# Nanobody substitutions against the ribosome-associated translation inhibitor RaiA

The binder covered one side of a helix near the N-terminus of RaiA from Verrucomicrobiota, together with the neighbouring strand and the loop leading into it. This surface mixed charged side chains with small polar and hydrophobic ones. All structures and outcomes here came from structure prediction, and none was checked experimentally.

Target sequence: MNPNRNVEIVGRRLELTESIRGKVSEMVGKLCEHDSDISRIRVELELERHSKTHQGEFIAKGHLDDHRNHFDVSARGNDLYKAISELGDKLDRLIRNKSRRRVTQRRNPSPIEFDVELPKTGTDGI

Starting nanobody sequence: QVQLVESGGGLVQAGGSLRLSCAASGSTKGIIVWGWYRQAPGKQRELVAAIFYSGKIKYADSVKGRFTLSRDNAKNTVYLQMNSLKPEDTAVYYCNVLKFGDYWGQGTQVTVSS

The predicted pose of the binder on its target:
């Protein structure tokens, strides 16, 4: 186990209650049980509102570093605790199959679009 | 926010035993991992034994069967019972708590003479 472990939780547009922190602690503890090489875990919990949808969707994002591997995954839904559990399950599968290639998940921009082509170069030219 | 005090280190002959204690003060709710690391001179710190949020305990391969980690929740203390000690167990032993923040004790020296 890496002695310089970094475990962080960040809330965006939602309050990190003791209950939420406990749920994340449980999830992180489970990952640490299964992978002694974890050096960093960052969990971002977000409430996302879309003007075009009725909204109210929670997103749990996880960033995990494990020796040579880096995993970025997310889970979403209308129940934050379920999203946290699903995030943990995804990370757990990845660390148990550590020979798999690194997985980077981006927000799936529904054709919201600016992502696709706004392309990197043009958008920050000024 | 969590303070850790180790005790129980010392000098012991090979084949002997020691019991380390780590008392925690401050908030111990939400501890993700609580355990022991050790560091020999010129080497990096390495995990010895840890207890996880679920209550499961894991040991480094080099100490399995010789060391036993236990927790007393009433005293907010973990114990490391070290049996069949070898000279290669000589190190400073550090108590560690992981809880949205990584907390360390000052260390206790264990010296195993051959």
């Amino acid at each position: 186990m890496n002695p310089n472990r970094n475990v962080e939780i960040v809330g965006r547009r939602l309050e990190l209650t003791e209950s939420i922190r406990g749920k994340v602690s449980e999830m992180v503890g489970k990952l640490c049980e299964h992978d002694s090489d974890i050096s960093r875990i960052r969990v971002e919990l977000e409430l996302e509102r879309h003007s075009k949808t009725h909204q109210g969707e929670f997103i749990a994002k996880g960033h995990l570093d494990d020796h040579r591997n880096h995993f970025d995954v997310s889970a979403r839904g209308n129940d934050l605790y379920k999203a946290i559990s699903e995030l943990g399950d995804k990370l757990d599968r990845l660390i148990r199959n550590k020979s798999r290639r690194r997985v980077t998940q981006r927000r799936n921009p529904s054709p919201i679009e600016f992502d696709v082509e706004l392309p990197k170069t043009g958008t920050d030219g000024i | 926010q969590v303070q850790l005090v180790e005790s129980g280190g010392g000098l012991v002959q090979a084949g002997g035993s020691l019991r380390l204690s780590c008392a925690a003060s401050g908030s111990t709710k939400g501890i993700i991992v609580w355990g022991w690391y050790r560091q020999a001179p010129g080497k990096q710190r390495e995990l010895v034994a840890a207890i996880f949020y679920s209550g499961k305990i894991k040991y480094a391969d080099s100490v399995k069967g010789r060391f036993t980690l236990s927790r007393d929740n009433a005293k907010n203390t973990v114990y490391l019972q070290m049996n069949s000690l070898k000279p290669e167990d000589t190190a400073v032993y550090y108590c560690n708590v992981l809880k949205f923040g990584d907390y360390w004790g000052q260390g206790t020296q264990v010296t195993v003479s051959s």

Residues were numbered sequentially along each chain, without an antibody numbering scheme. At the start, the binder's CDR1 lay against target Ser25 and Val28, CDR2 against Ser25, Glu26, Cys32 and Glu33, and CDR3 reached from Arg5 across the strand to the helix. Each design made one substitution in the incumbent, the best binder up to that point, and was compared with it.

1. The G30A variant was predicted to engage the target about as strongly as the starting binder did. Gly30, in CDR1, had only grazed target Ser25, whereas Ala30 formed a hydrogen bond to it through the backbone. The added methyl group found no packing partner, and the starting binder remained the incumbent.

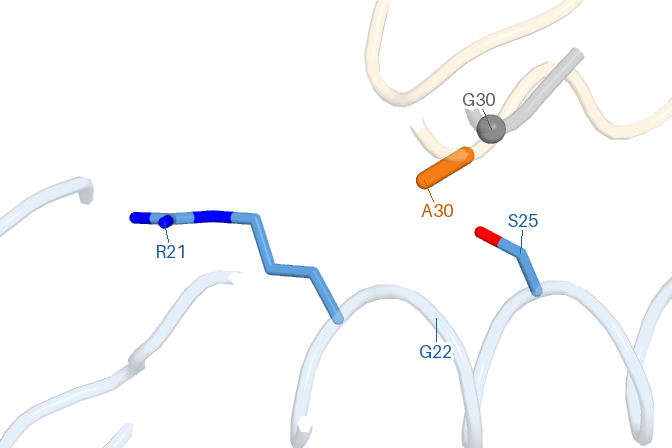
G30A beside target Arg21, Gly22 and Ser25, with the old side chain gray, the new one orange and target residues blue, as in all close-ups. Here and below, any dashes link polar atoms that lie close in one sampled model; a bond that most other predictions lack is treated as absent in the text.

2. G30H: a better binder, by prediction. His30 also made the backbone hydrogen bond to target Ser25, but its ring went further, packing on Arg21 and Gly22 and hydrogen bonding to both the side chain and backbone of Glu18. A flat, polar ring probably suited this exposed stretch of helix. G30H was carried forward.

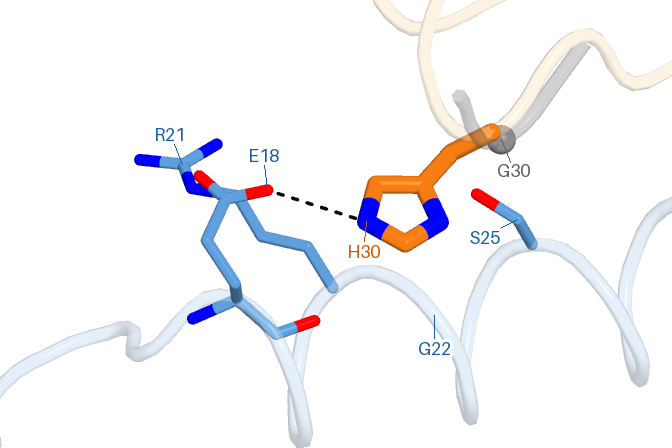
G30H near target Glu18, Arg21, Gly22 and Ser25, with the old binder overlaid on the new pose.

3. When F52V was applied, predicted binding went down. Phe52, in CDR2, had packed on target Cys32 and Glu33, but the shorter valine reached only Glu33. The pose shifted, and new contacts from binder Tyr53, Ser54 and Phe100 apparently did not compensate. Phe52 was kept.

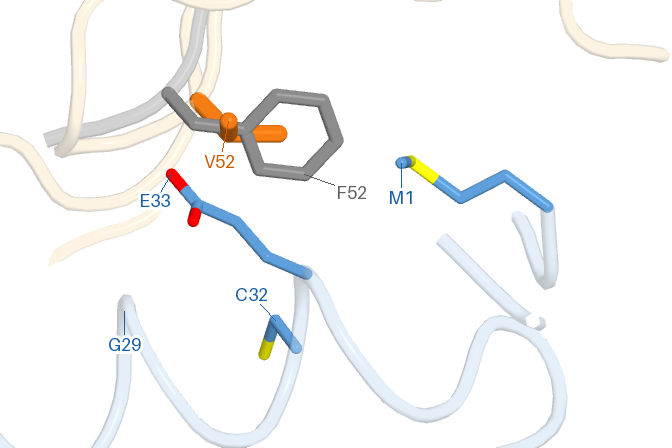
F52V with target Met1, Gly29, Cys32 and Glu33.

4. With V33I included, the binder was expected to outbind the incumbent. Val33, in CDR1, had sat just at the edge of contact with target Arg5 and Cys32. Isoleucine, one carbon longer, packed on Cys32, probably closing a small gap beside that hydrophobic side chain. V33I joined G30H in the incumbent.

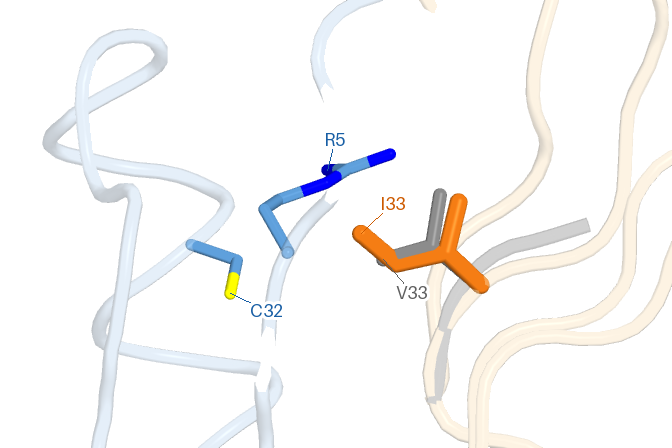
V33I with target Arg5 and Cys32.

5. Against the target, H30F made for a worse binder in the prediction. Phenylalanine packed on target Glu18, Arg21 and Gly22, but all the hydrogen bonds of His30 were gone, and binder Tyr53 lost its packing on Ser25. The result suggested that histidine's polar nitrogens mattered as well as its flat shape, and His30 stayed.

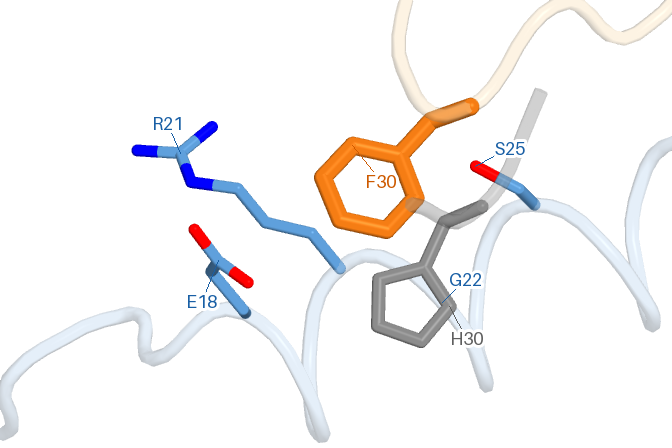
H30F with target Glu18, Arg21, Gly22 and Ser25.

6. For the L98K variant, the computed affinity declined. Leu98, in CDR3, had packed on target Arg5 and Val7, and lysine retained only the Arg5 contact. It probably fared worse because it traded a compact hydrophobic group for a positive charge next to an arginine. Leucine was retained.

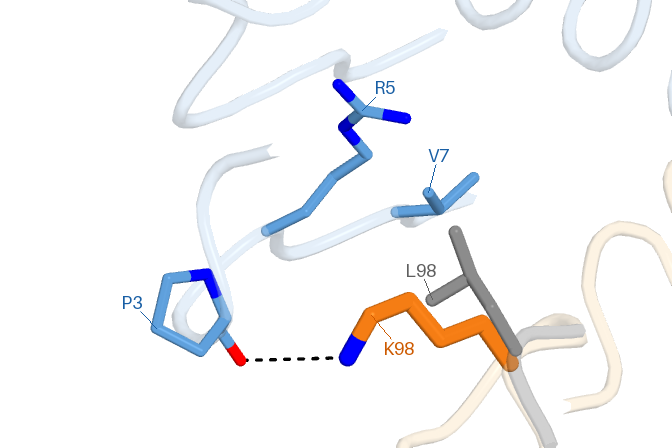
L98K with target Pro3, Arg5 and Val7.

7. The F52I variant was predicted to engage the target much less strongly than the incumbent did. Like valine, isoleucine kept target Glu33 but lost Cys32, and the pose moved. Binder His30 and Tyr53 lost their contacts with Ser25, while Phe100 gained one. A branched aliphatic side chain again seemed a poor replacement for the ring, and F52I was discarded.

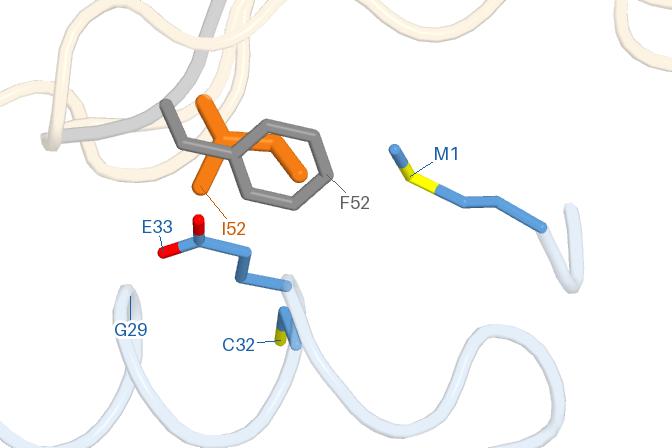
F52I with target Met1, Gly29, Cys32 and Glu33.

8. S54H: weaker predicted binding. Ser54, in CDR2, had hydrogen bonded to target Glu33, whereas histidine made no lasting contact with the target. Binder Tyr53 picked up Gly29, but both it and His30 lost contacts with Ser25. The larger side chain probably could not place a donor where the serine hydroxyl had been, and Ser54 stayed.

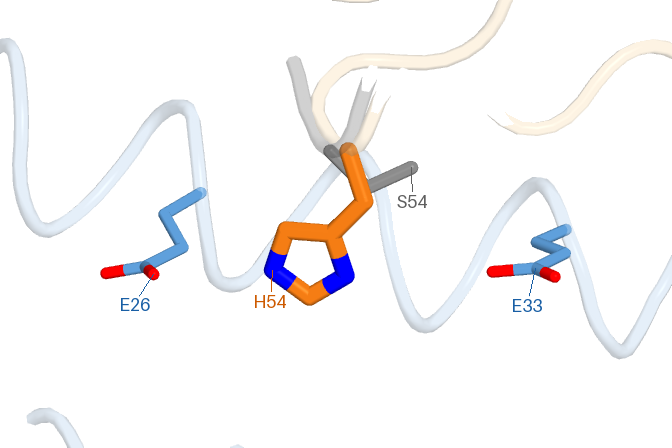
S54H with target Glu26 and Glu33.

9. When I32S was applied, modelled binding stayed roughly flat. Binder Ile32, in CDR1, had packed on target Ser25 and Val28. Serine still touched Val28 and hydrogen bonded to the Ser25 backbone, which may have offset its smaller size. Elsewhere, binder Asp102 gained packing on Pro3 and Arg5, while His30 lost Arg21 and Leu98 lost Val7. The incumbent was unchanged.

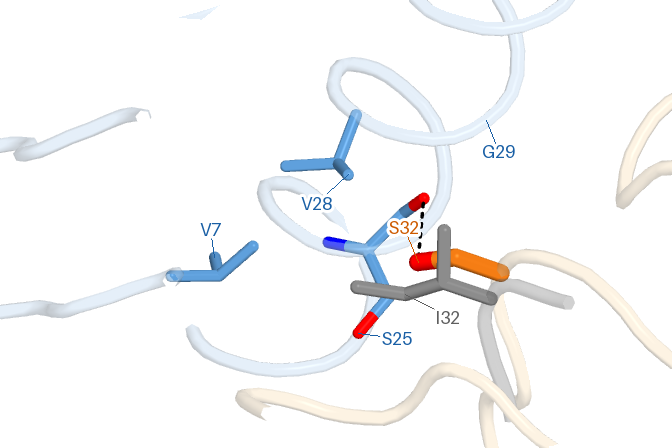
I32S with target Val7, Ser25, Val28 and Gly29.

10. With D102H included, the binder was expected to track the incumbent closely. Asp102, in CDR3, had formed a salt bridge with target Arg5 in the starting binder, but by now only brushed Asn4 and Arg5. Histidine hydrogen bonded to the backbone of Pro3 and Arg5 and packed on Arg5. Binder Leu98 lost its own packing on Arg5, possibly cancelling the gain, and D102H was not adopted.

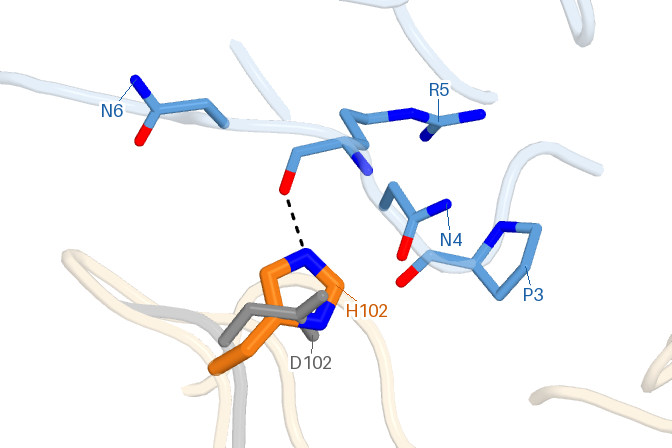
D102H with target Pro3, Asn4, Arg5 and Asn6.

11. S54A made for a worse predicted binder against the target. Without the hydroxyl, the hydrogen bond to target Glu33 disappeared and only a marginal contact remained. Since alanine added no bulk, this pointed to the hydrogen bond itself as serine's contribution. Serine was kept.

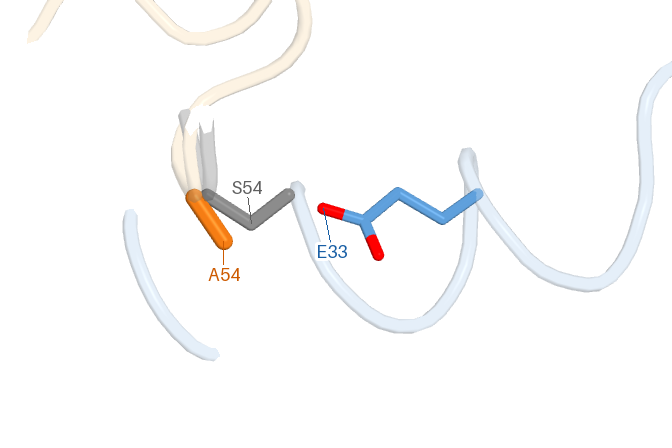
S54A near target Glu33, with the old binder overlaid on the new pose.

12. For the D102Y variant, the predicted affinity fell. Tyrosine made more contact than aspartate had, packing on target Pro3, Asn4 and Arg5 and hydrogen bonding to the backbone of Pro3 and Asn4. Binder Tyr53 also gained a hydrogen bond to the Gly22 backbone. These contacts did not explain the decline, and the substitution was dropped.

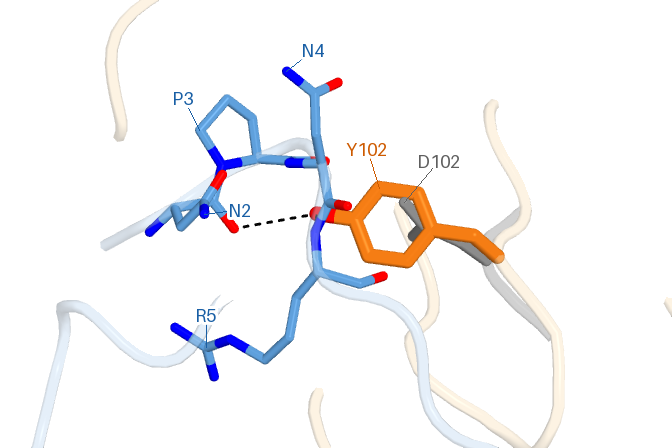
D102Y with target Asn2, Pro3, Asn4 and Arg5.

13. The H30K variant engaged the target far less strongly than the incumbent did in the prediction. Lysine kept the packing on target Gly22 and the backbone hydrogen bond to Ser25, but lost Arg21 and both hydrogen bonds to Glu18. Despite its positive charge, it formed no salt bridge with that glutamate, perhaps because Arg21 lay close by. His30 remained.

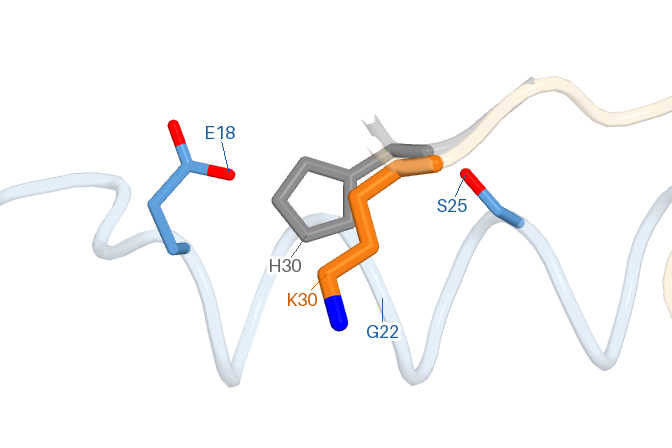
H30K near target Glu18, Gly22 and Ser25, with the old binder overlaid on the new pose.

14. L98G: a much worse binder, as modelled. Removing the side chain abolished its packing on target Arg5 and Val7, although binder Ile32 gained a contact with Val7. Together with the smaller loss for lysine, this suggested that the site needed hydrophobic bulk. Glycine may also have loosened CDR3, and it was not kept.

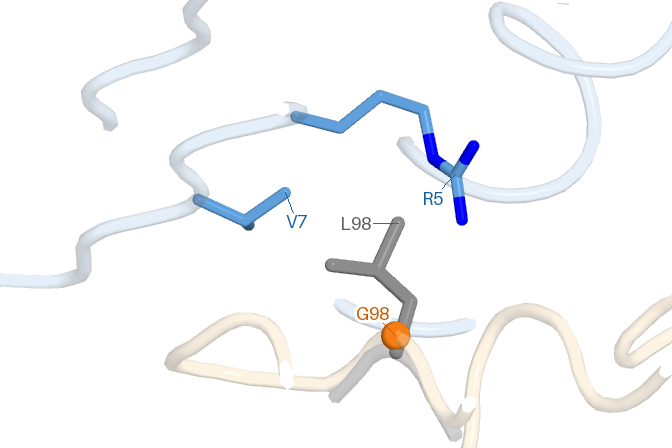
L98G with target Arg5 and Val7.

15. When I32V was applied, computed binding went down. Valine packed on target Ser25 and Val28 just as isoleucine had, so the contacts gave no clear explanation. Size alone could not account for it, since the smaller serine had been tolerated, though valine lacked serine's hydrogen bond. Ile32 stayed.

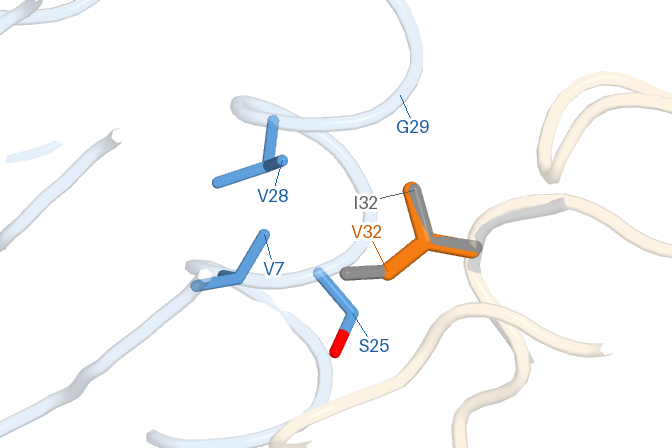
I32V with target Val7, Ser25, Val28 and Gly29.

16. With F52Y included, the binder was expected to stay about level with the incumbent. Tyrosine preserved phenylalanine's packing on target Cys32 and Glu33, and its hydroxyl added no hydrogen bond. The shared six-membered ring appeared to supply what valine and isoleucine had lacked. The incumbent kept Phe52.

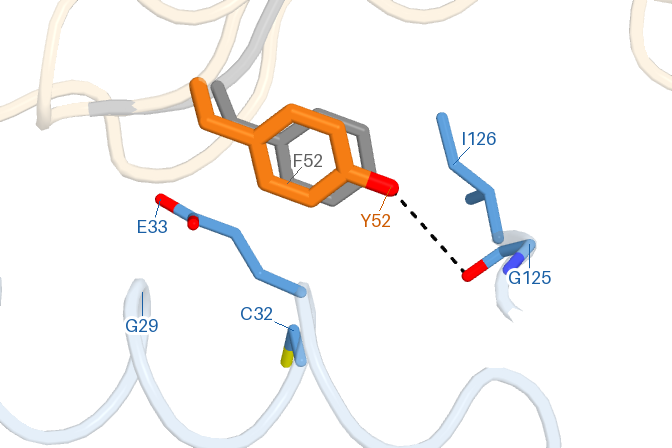
F52Y with target Gly29, Cys32, Glu33, Gly125 and Ile126.

17. Against the target, I33P made for a far worse predicted binder. Binder Ile33 had packed on target Cys32, but with proline no reliable pose emerged, so its contacts could not be assessed. Proline restricts the backbone and lacks an amide hydrogen, and it may have distorted the end of CDR1. Isoleucine was retained.

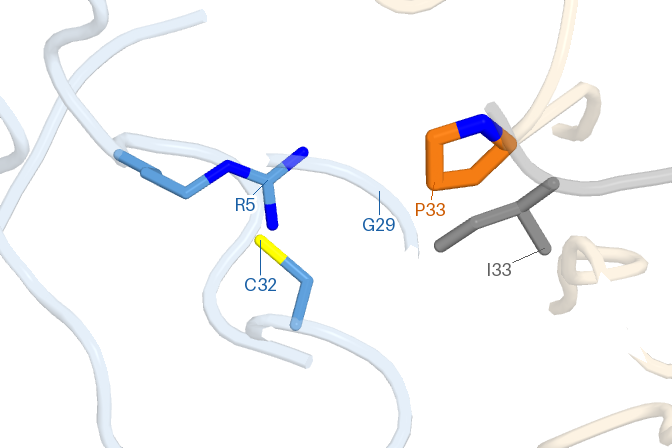
I33P with target Arg5, Gly29 and Cys32.

18. For the D102N variant, the predicted affinity improved. Where aspartate had made only glancing contact, asparagine hydrogen bonded to the backbone of target Pro3 and Arg5. Its amide can donate hydrogen bonds, which a charged carboxylate cannot. Histidine had reached the same backbone without benefit, so asparagine's advantage may have been doing so while leaving binder Leu98 undisturbed. D102N was carried forward.

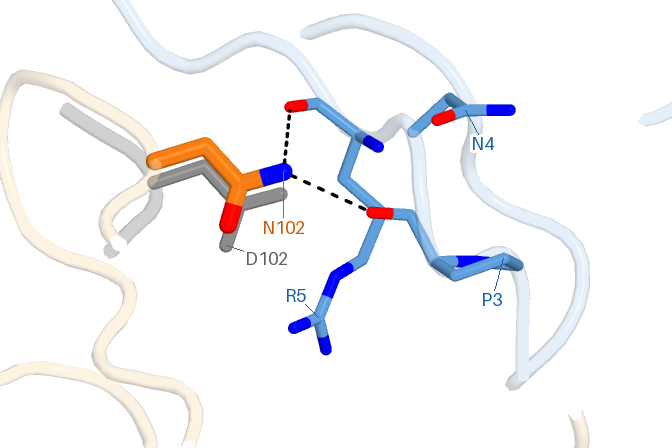
D102N with target Pro3, Asn4 and Arg5.

19. The F52W variant was predicted to engage the target less strongly than the incumbent did. Phe52 by now packed on target Met1 as well as Cys32 and Glu33. Tryptophan kept Met1 and Glu33 but lost Cys32, and binder Tyr53 lost Ser25. The double ring was probably too large to sit as phenylalanine had, and it was not adopted.

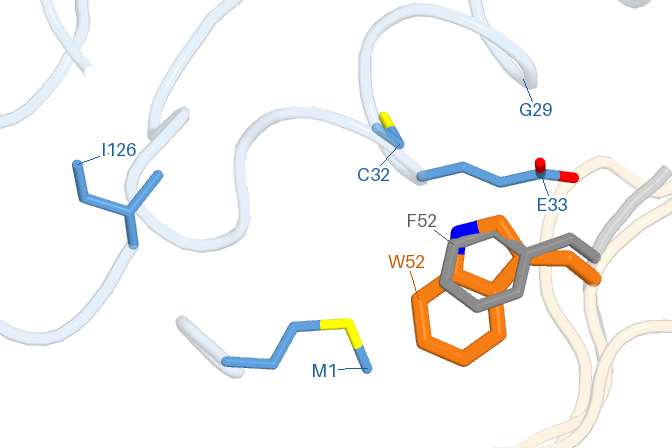
F52W with target Met1, Gly29, Cys32, Glu33 and Ile126.

The best design overall carried G30H, V33I and D102N. It was predicted to bind far better than the starting nanobody, and its interface was modelled with confidence.

Final nanobody sequence: QVQLVESGGGLVQAGGSLRLSCAASGSTKHIIIWGWYRQAPGKQRELVAAIFYSGKIKYADSVKGRFTLSRDNAKNTVYLQMNSLKPEDTAVYYCNVLKFGNYWGQGTQVTVSS

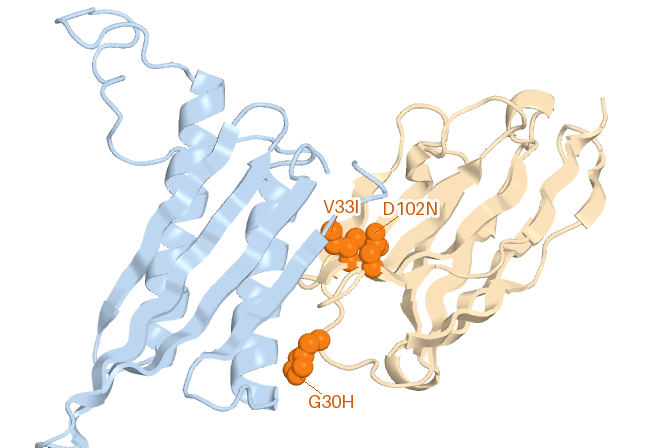
The final complex, with the target pale blue, the binder pale orange and the side chains that differ from the start as orange spheres.

Along the target helix, the predictions favored histidine at binder position 30, where it combined packing with hydrogen bonds to Glu18. Target Cys32 was best served by isoleucine at 33 and phenylalanine or tyrosine at 52, and every replacement at 52 that lost this contact fared worse. Target Glu33 favored the small hydroxyl of Ser54, while position 32 accepted isoleucine or serine against Ser25 and Val28.

On the target's strand and N-terminal loop, the predictions favored hydrophobic Leu98 against Arg5 and Val7, and a compact, neutral amide at 102 for the exposed backbone. Several untested binder residues completed the interface. Phe100 bridged strand and helix, Gly101 paired with the Val7 backbone, Tyr53 and Lys56 packed on the helix, and framework Tyr37, Leu47 and Trp104 covered Met1 and Pro3.

The predictions argued most strongly against lysine at 30, proline at 33, isoleucine at 52 and glycine at 98. They also disfavored phenylalanine at 30, valine at 32, valine or tryptophan at 52, histidine or alanine at 54, lysine at 98 and tyrosine at 102, where extra contacts alone did not make a better design.